The target was MTBMA_c00490, an uncharacterized protein from Methanothermobacter marburgensis. Its site spanned strands, loops and a helix, with hydrophobic side chains bordered by basic ones.

Target sequence: MEVFDMKSFLGDEVIVRQSSGYSCGPAALATVLRNLGVHCSEAELAELAGTDESGTTMYGLILAATSKGVSARGVRMEISDLRRNHIAFVRYGDTAHYTVVLSVDDRNITLADPAMGRIRIRRDIFSKIFTGNVLVVEREED

Starting antibody Fv: VH: QVQLQESGPGLVKPSQTLSLTCSFSGFSLSTSDMDVGWIRQPSGKGLEWLAYIDDDGDTSYNPSLKSRLTISKDTSKNQVSLKITSVTAADTAVYFCARDLSYPFDYWGQGTLVTVSS VL: DIQMTQSTSSLSASVGDRVTITCRASQRFNMFIAWYQQKPGKAVKLLIYYVSILQSGVPSRFSGSGSGTDYTLTISSLQQEDFATYFCQQASNGIFTFGQGTKLEIK

Numbering ran sequentially along each chain, without an antibody scheme. Nothing was measured: all structures and effects on binding were computed.

The first candidate changed light Arg28 to Leu, Phe32 to Met and Ile53 to Gln. Arg28 had grazed target Ser20 and Gly21, Phe32 in CDR-L1 had nestled against target Tyr92, Met116, Ile119 and Ile129, and Ile53 in CDR-L2 had leaned on target Lys128. The variant was predicted to bind far less tightly than the start. No reliable pose emerged, so lost hydrophobic packing was only a plausible cause.

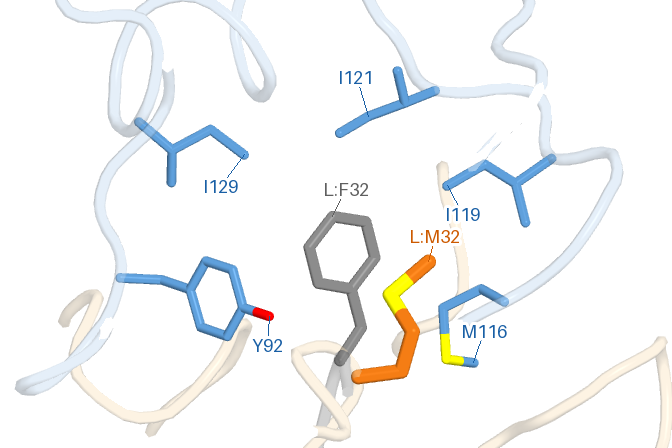
Light Phe32 to Met near target Tyr92, Met116 and Ile119, with the old side chain gray, the new one orange and target residues blue. The close-ups each come from a single predicted structure, whose polar contacts are dashed; some don't hold up in repeat predictions, and the text doesn't count them.

Next, light Phe29 to Gln replaced a ring lying against target Gln18, Ser20 and Ala115, and light Ser52 to Asn replaced a hydrogen-bond partner of the target Gly93 backbone. The predicted consequence was preserved binding, and the start was retained. Gln29 had no lasting contact, while Asn52 kept the bond. The pose shifted, and new CDR-H2 packing against target Phe4 may have offset lost salt bridges to target Arg107 and Arg120.

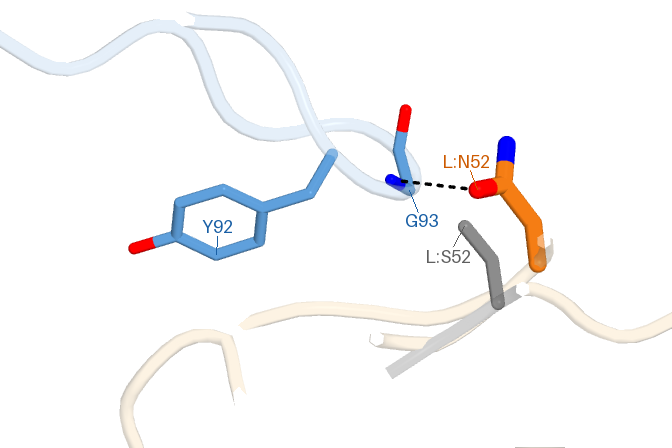
Light Ser52 to Asn beside target Tyr92 and Gly93.

Heavy Ser102 to Trp came with light Tyr49 to Ala. Ser102, in CDR-H3, had touched target Ile121 and hydrogen-bonded to the Arg122 backbone; framework Tyr49 had touched target Ile125 and hydrogen-bonded to Lys128. With the start as baseline, computed affinity fell sharply. The complex could not be placed reliably. Losing the tyrosine's contacts or fitting the indole poorly could have been responsible.

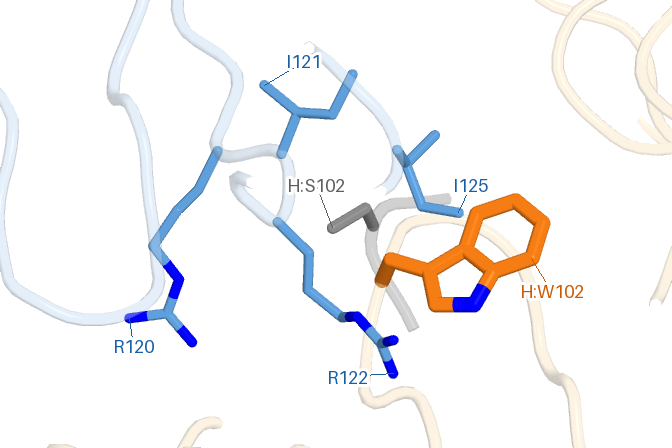
Heavy Ser102 to Trp near target Ile121, Arg122 and Ile125.

Another candidate changed heavy Asp33 to Gln and light Arg28 to Thr. Asp33, in CDR-H1, had formed a salt bridge with target Arg107, while Arg28 had only brushed the target. The modelled complex was about as tight as the start, which stayed. Gln33 still rested against target Arg107, and Thr28 hydrogen-bonded to the target Gly21 backbone, perhaps compensating for the missing charge pair.

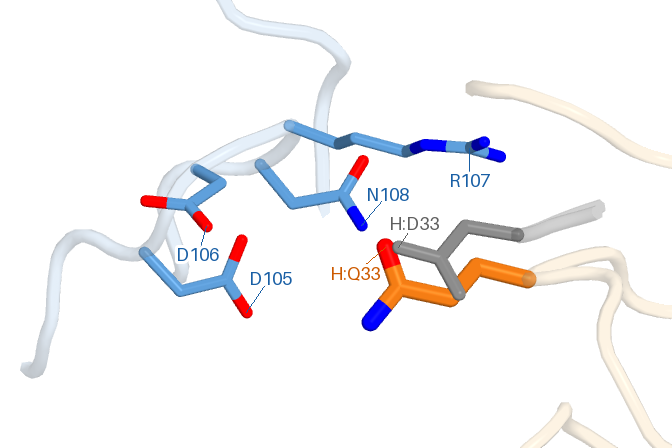
Heavy Asp33 to Gln near target Asp106, Arg107 and Asn108.

Heavy Thr31 to Asp, Asp54 to Gln and Asp55 to Tyr followed. The Thr31 backbone had hydrogen-bonded to target Arg107; in CDR-H2, Asp54 had grazed target Arg120 and Asp55 had salt-bridged it. The computed consequence was little change in binding, so none was kept. Tyr55 lay against target Arg120, while heavy Asp33 and Asp56 paired with target Arg120 and Arg118 respectively, suggesting that nearby carboxylates could substitute.

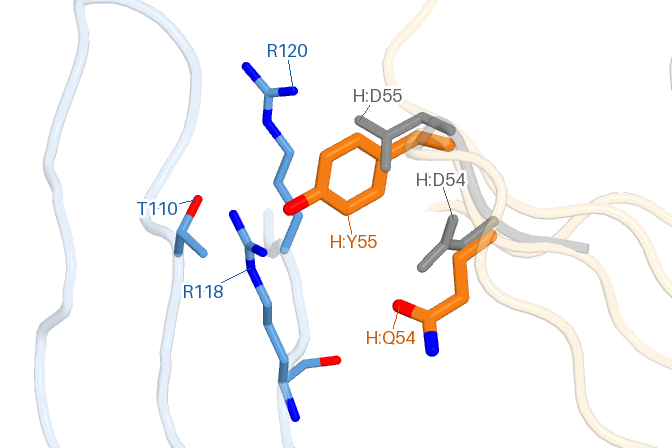
Heavy Asp55 to Tyr and Asp54 to Gln near target Arg118 and Arg120, with the old binder overlaid on the new pose.

Light Phe29 to Gln returned, alongside light Ile53 to Trp and Asn93 to Leu. Phe29 had covered the loop around target Ser20, Ile53 had met target Lys128, and Asn93 in CDR-L3 had hydrogen-bonded to target Arg17 and, backbone to backbone, Met116. Relative to the start, predicted affinity dropped steeply, leaving no trustworthy pose. Because Gln29 had been tolerated earlier, suspicion fell on the other changes.

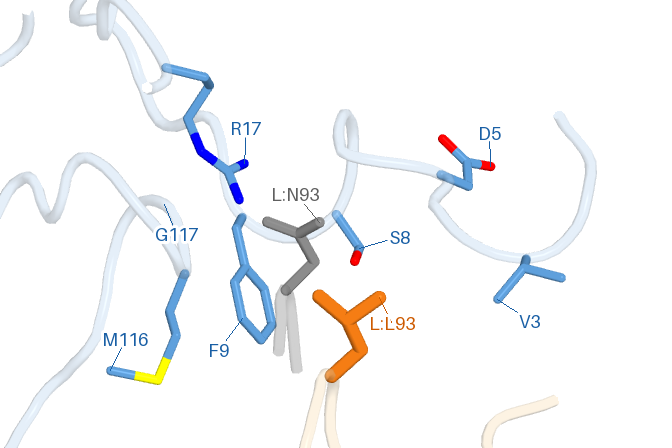
Light Asn93 to Leu near target Arg17, Met116 and Gly117.

The next changes were heavy Asp55 to Gln, heavy Asp56 to Tyr and light Ile53 to Asp. Asp55 had paired with target Arg120, Asp56 had skimmed it, and Ile53 had rested on target Lys128. The complex was predicted to be much weaker than the start. Tyr56 reached target Met6 and Lys7, and Asp53 salt-bridged target Lys128, but the pose moved. Heavy Leu101 left target Arg122 and light Phe32 left target Tyr92, losses that may have outweighed the gains.

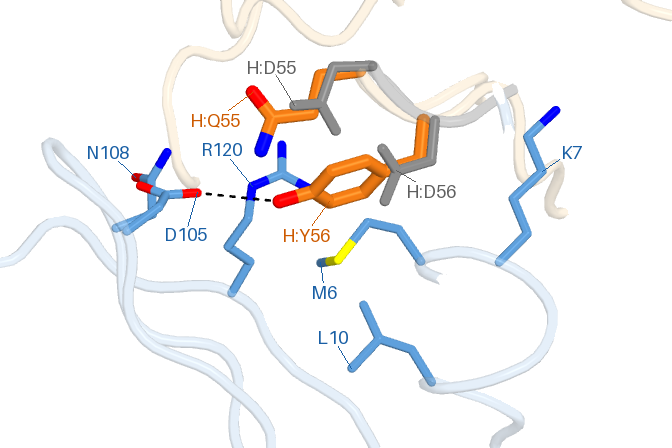
Heavy Asp56 to Tyr and Asp55 to Gln near target Met6, Lys7 and Arg120, with the old binder overlaid on the new pose.

Heavy Ser32 to Asp was combined with light Ser92 to Tyr and Asn93 to Glu. Ser32 had lacked a stable partner, Ser92 had brushed target Arg17, Ala115 and Met116, and Asn93 had bonded to target Arg17 and Met116. The predicted consequence was stronger binding, making this the best design so far. In a shifted pose, light Tyr92 hydrogen-bonded to target Arg17 and pressed against Met116, while neither new carboxylate held a contact. The tyrosine's ring and hydroxyl plausibly suited this mixed surface, though its contribution was not isolated.

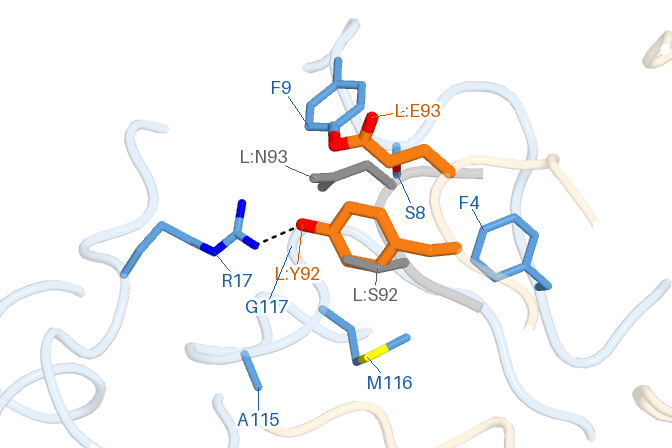
Light Ser92 to Tyr and Asn93 to Glu near target Arg17, Ala115 and Met116.

On that background came heavy Leu101 to Trp and light Arg28 to Leu. Leu101 had lain against target Arg122, and Arg28 had grazed target Ser19. Computed affinity stayed near the new baseline, and neither change was adopted. Trp101 met the same arginine and Leu28 made only glancing contacts, so the added nonpolar surface apparently offered little.

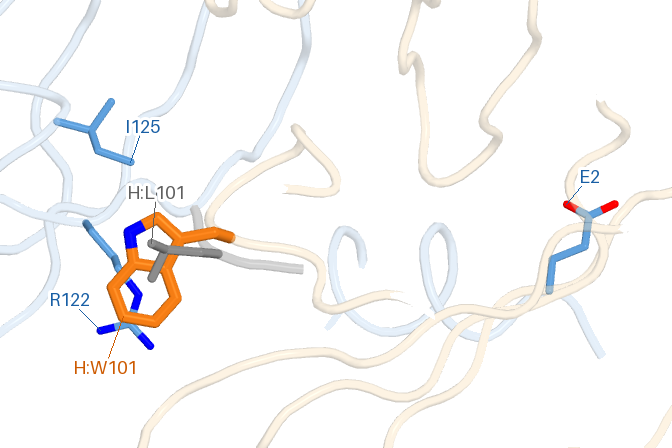
Heavy Leu101 to Trp near target Arg122 and Ile125.

Light Glu93 to Ile and Ile95 to Tyr altered CDR-L3 residues without persistent target contacts. The variant was expected to bind about as tightly as the best design so far, and was set aside. Ile93 merely skimmed target Met116 and Tyr95 found no partner, suggesting that both positions were peripheral in this pose.

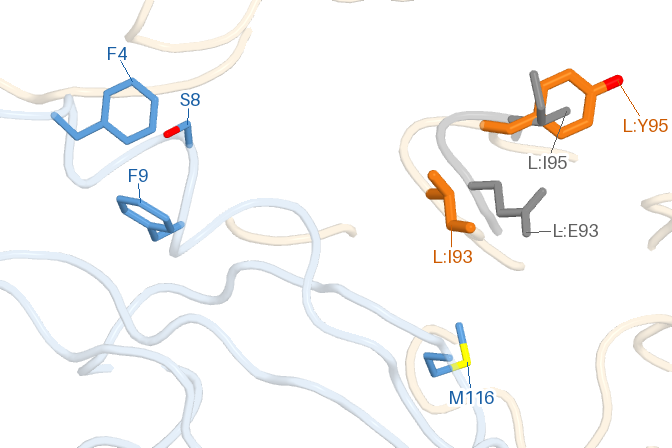
Light Glu93 to Ile and Ile95 to Tyr near target Phe4, Phe9 and Met116.

Heavy Asp33 to Tyr accompanied heavy Ser102 to Tyr. Asp33 had contacted target Arg107 and Arg122, and Ser102 had touched target Arg122 and Ile125. The modelled consequence was similar binding, and the pair was not kept. Tyr33 stayed against target Arg107, while Tyr102 hydrogen-bonded to target Asn108 and Arg120. Light Tyr50 lost target Ile129, possibly cancelling the gain. Bulk at heavy 102 thus seemed insufficient to explain the earlier tryptophan result.

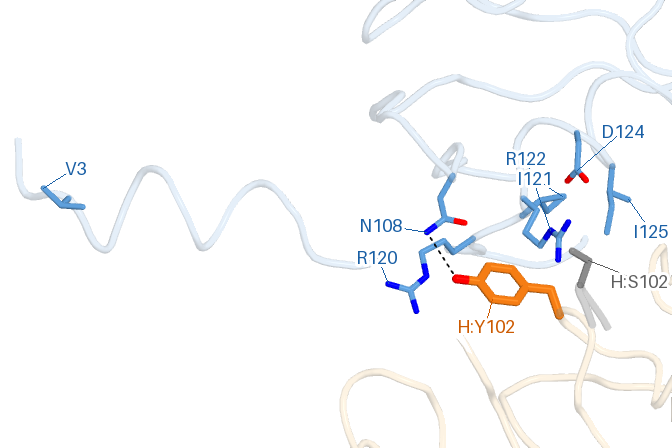
Heavy Ser102 to Tyr near target Asn108, Arg120, Ile121 and Arg122.

A further candidate changed heavy Asp33 to Arg and Gly57 to Asp. Asp33 had leaned on target Arg107 and bonded through its backbone to target Arg122; Gly57 had no regular partner. Against the best design so far, predicted affinity rose slightly, and both changes were carried forward. Arg33 still touched target Arg107, Asp57 stayed free, and heavy Tyr103 gained a hydrogen bond to the target Arg120 backbone. The changed residues' own contacts did not explain the gain.

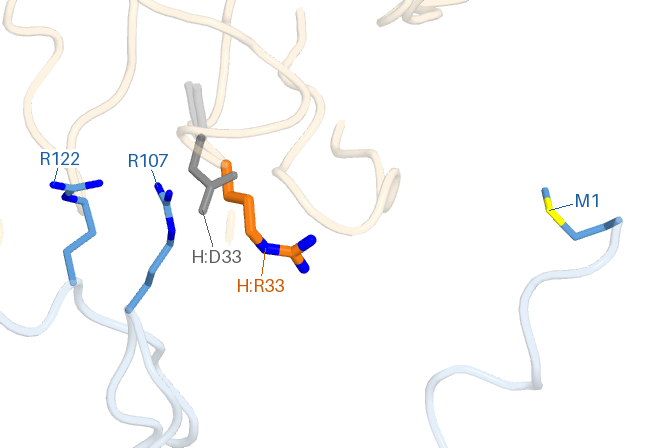
Heavy Asp33 to Arg near target Arg107 and Arg122.

Heavy Ser102 to Asn was paired with light Met31 to Phe. Ser102 had contacted target Ile121 and the Arg122 backbone, and Met31 in CDR-L1 had rested on target Tyr92 and Met116. The computed complex was less tight than the best design so far. Phe31 additionally reached target Ile119, Ile121 and Ile129, and Asn102 bonded to the target backbone at Arg120 and Arg122. However, heavy Asp55 and Tyr103 lost their bonds to target Arg120, which perhaps cost more than the extra packing returned.

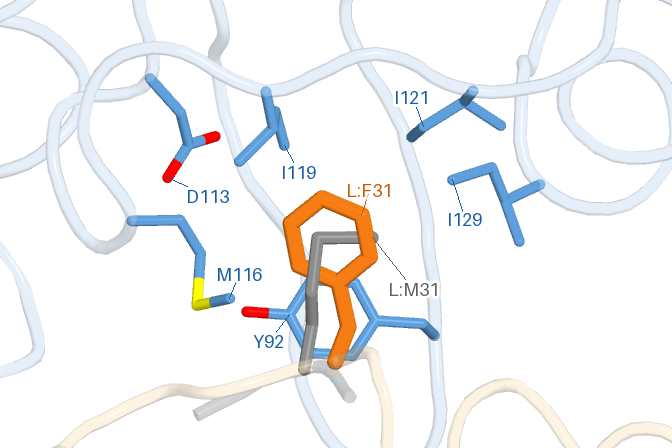
Light Met31 to Phe near target Tyr92, Met116, Ile119 and Ile129.

Heavy Leu101 to Asp came with light Met31 to Ile. Leu101 had lain against target Arg122 and Ile125, and Met31 against target Tyr92 and Met116. The predicted consequence was strengthened binding, and both were kept. Asp101 formed a salt bridge with target Arg122, while Ile31 retained only target Tyr92. Charge pairing was a likely contributor, although the changes were not tested separately.

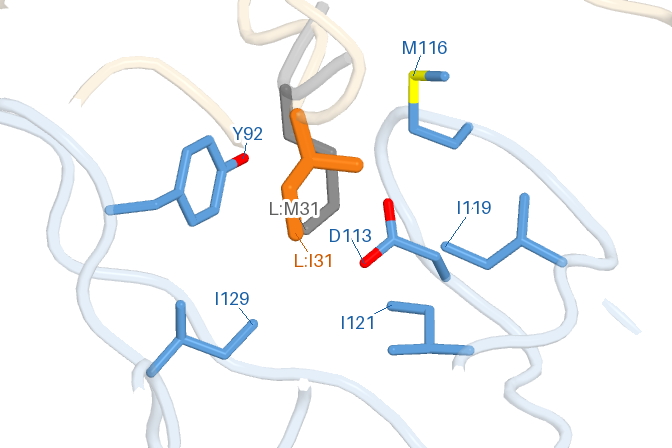
Light Met31 to Ile near target Tyr92, Met116, Ile119 and Ile129.

That candidate was the best overall, with a confidently modelled interface and far stronger predicted binding than the start. It carried heavy Asp32, Arg33, Asp57 and Asp101, and light Ile31, Tyr92 and Glu93.

Final sequence: VH: QVQLQESGPGLVKPSQTLSLTCSFSGFSLSTDRMDVGWIRQPSGKGLEWLAYIDDDDDTSYNPSLKSRLTISKDTSKNQVSLKITSVTAADTAVYFCARDDSYPFDYWGQGTLVTVSS VL: DIQMTQSTSSLSASVGDRVTITCRASQRFNIFIAWYQQKPGKAVKLLIYYVSILQSGVPSRFSGSGSGTDYTLTISSLQQEDFATYFCQQAYEGIFTFGQGTKLEIK

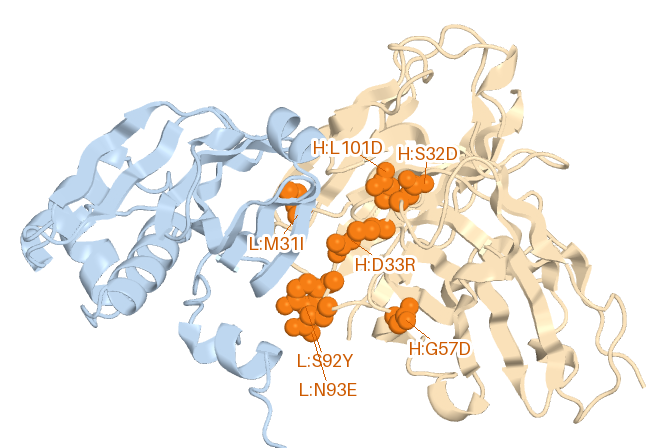
The final complex, with the target pale blue, the binder pale orange and side chains differing from the start as orange spheres.

The predictions favored aromatic cover of the hydrophobic patch: light Phe32 on target Met116, Ile119 and Ile121, light Tyr49 and Tyr50 around target Ile125, and light Tyr92 linking target Met116 and Arg17. Aliphatic light Ile31 and Ile53 lay against target Tyr92 and Lys128. Along the basic edge, the favored design placed carboxylates at heavy 55 and 101 opposite target Arg120 and Arg122, with heavy Ser102 hydrogen-bonding to the backbone.

The predictions argued against replacing light Phe32, Tyr49 or Ile53, since every such candidate fared far worse, though always with other changes present. Heavy 33 tolerated varied chemistry. Extra rings or salt bridges brought no dependable predicted gain when established contacts were lost in exchange.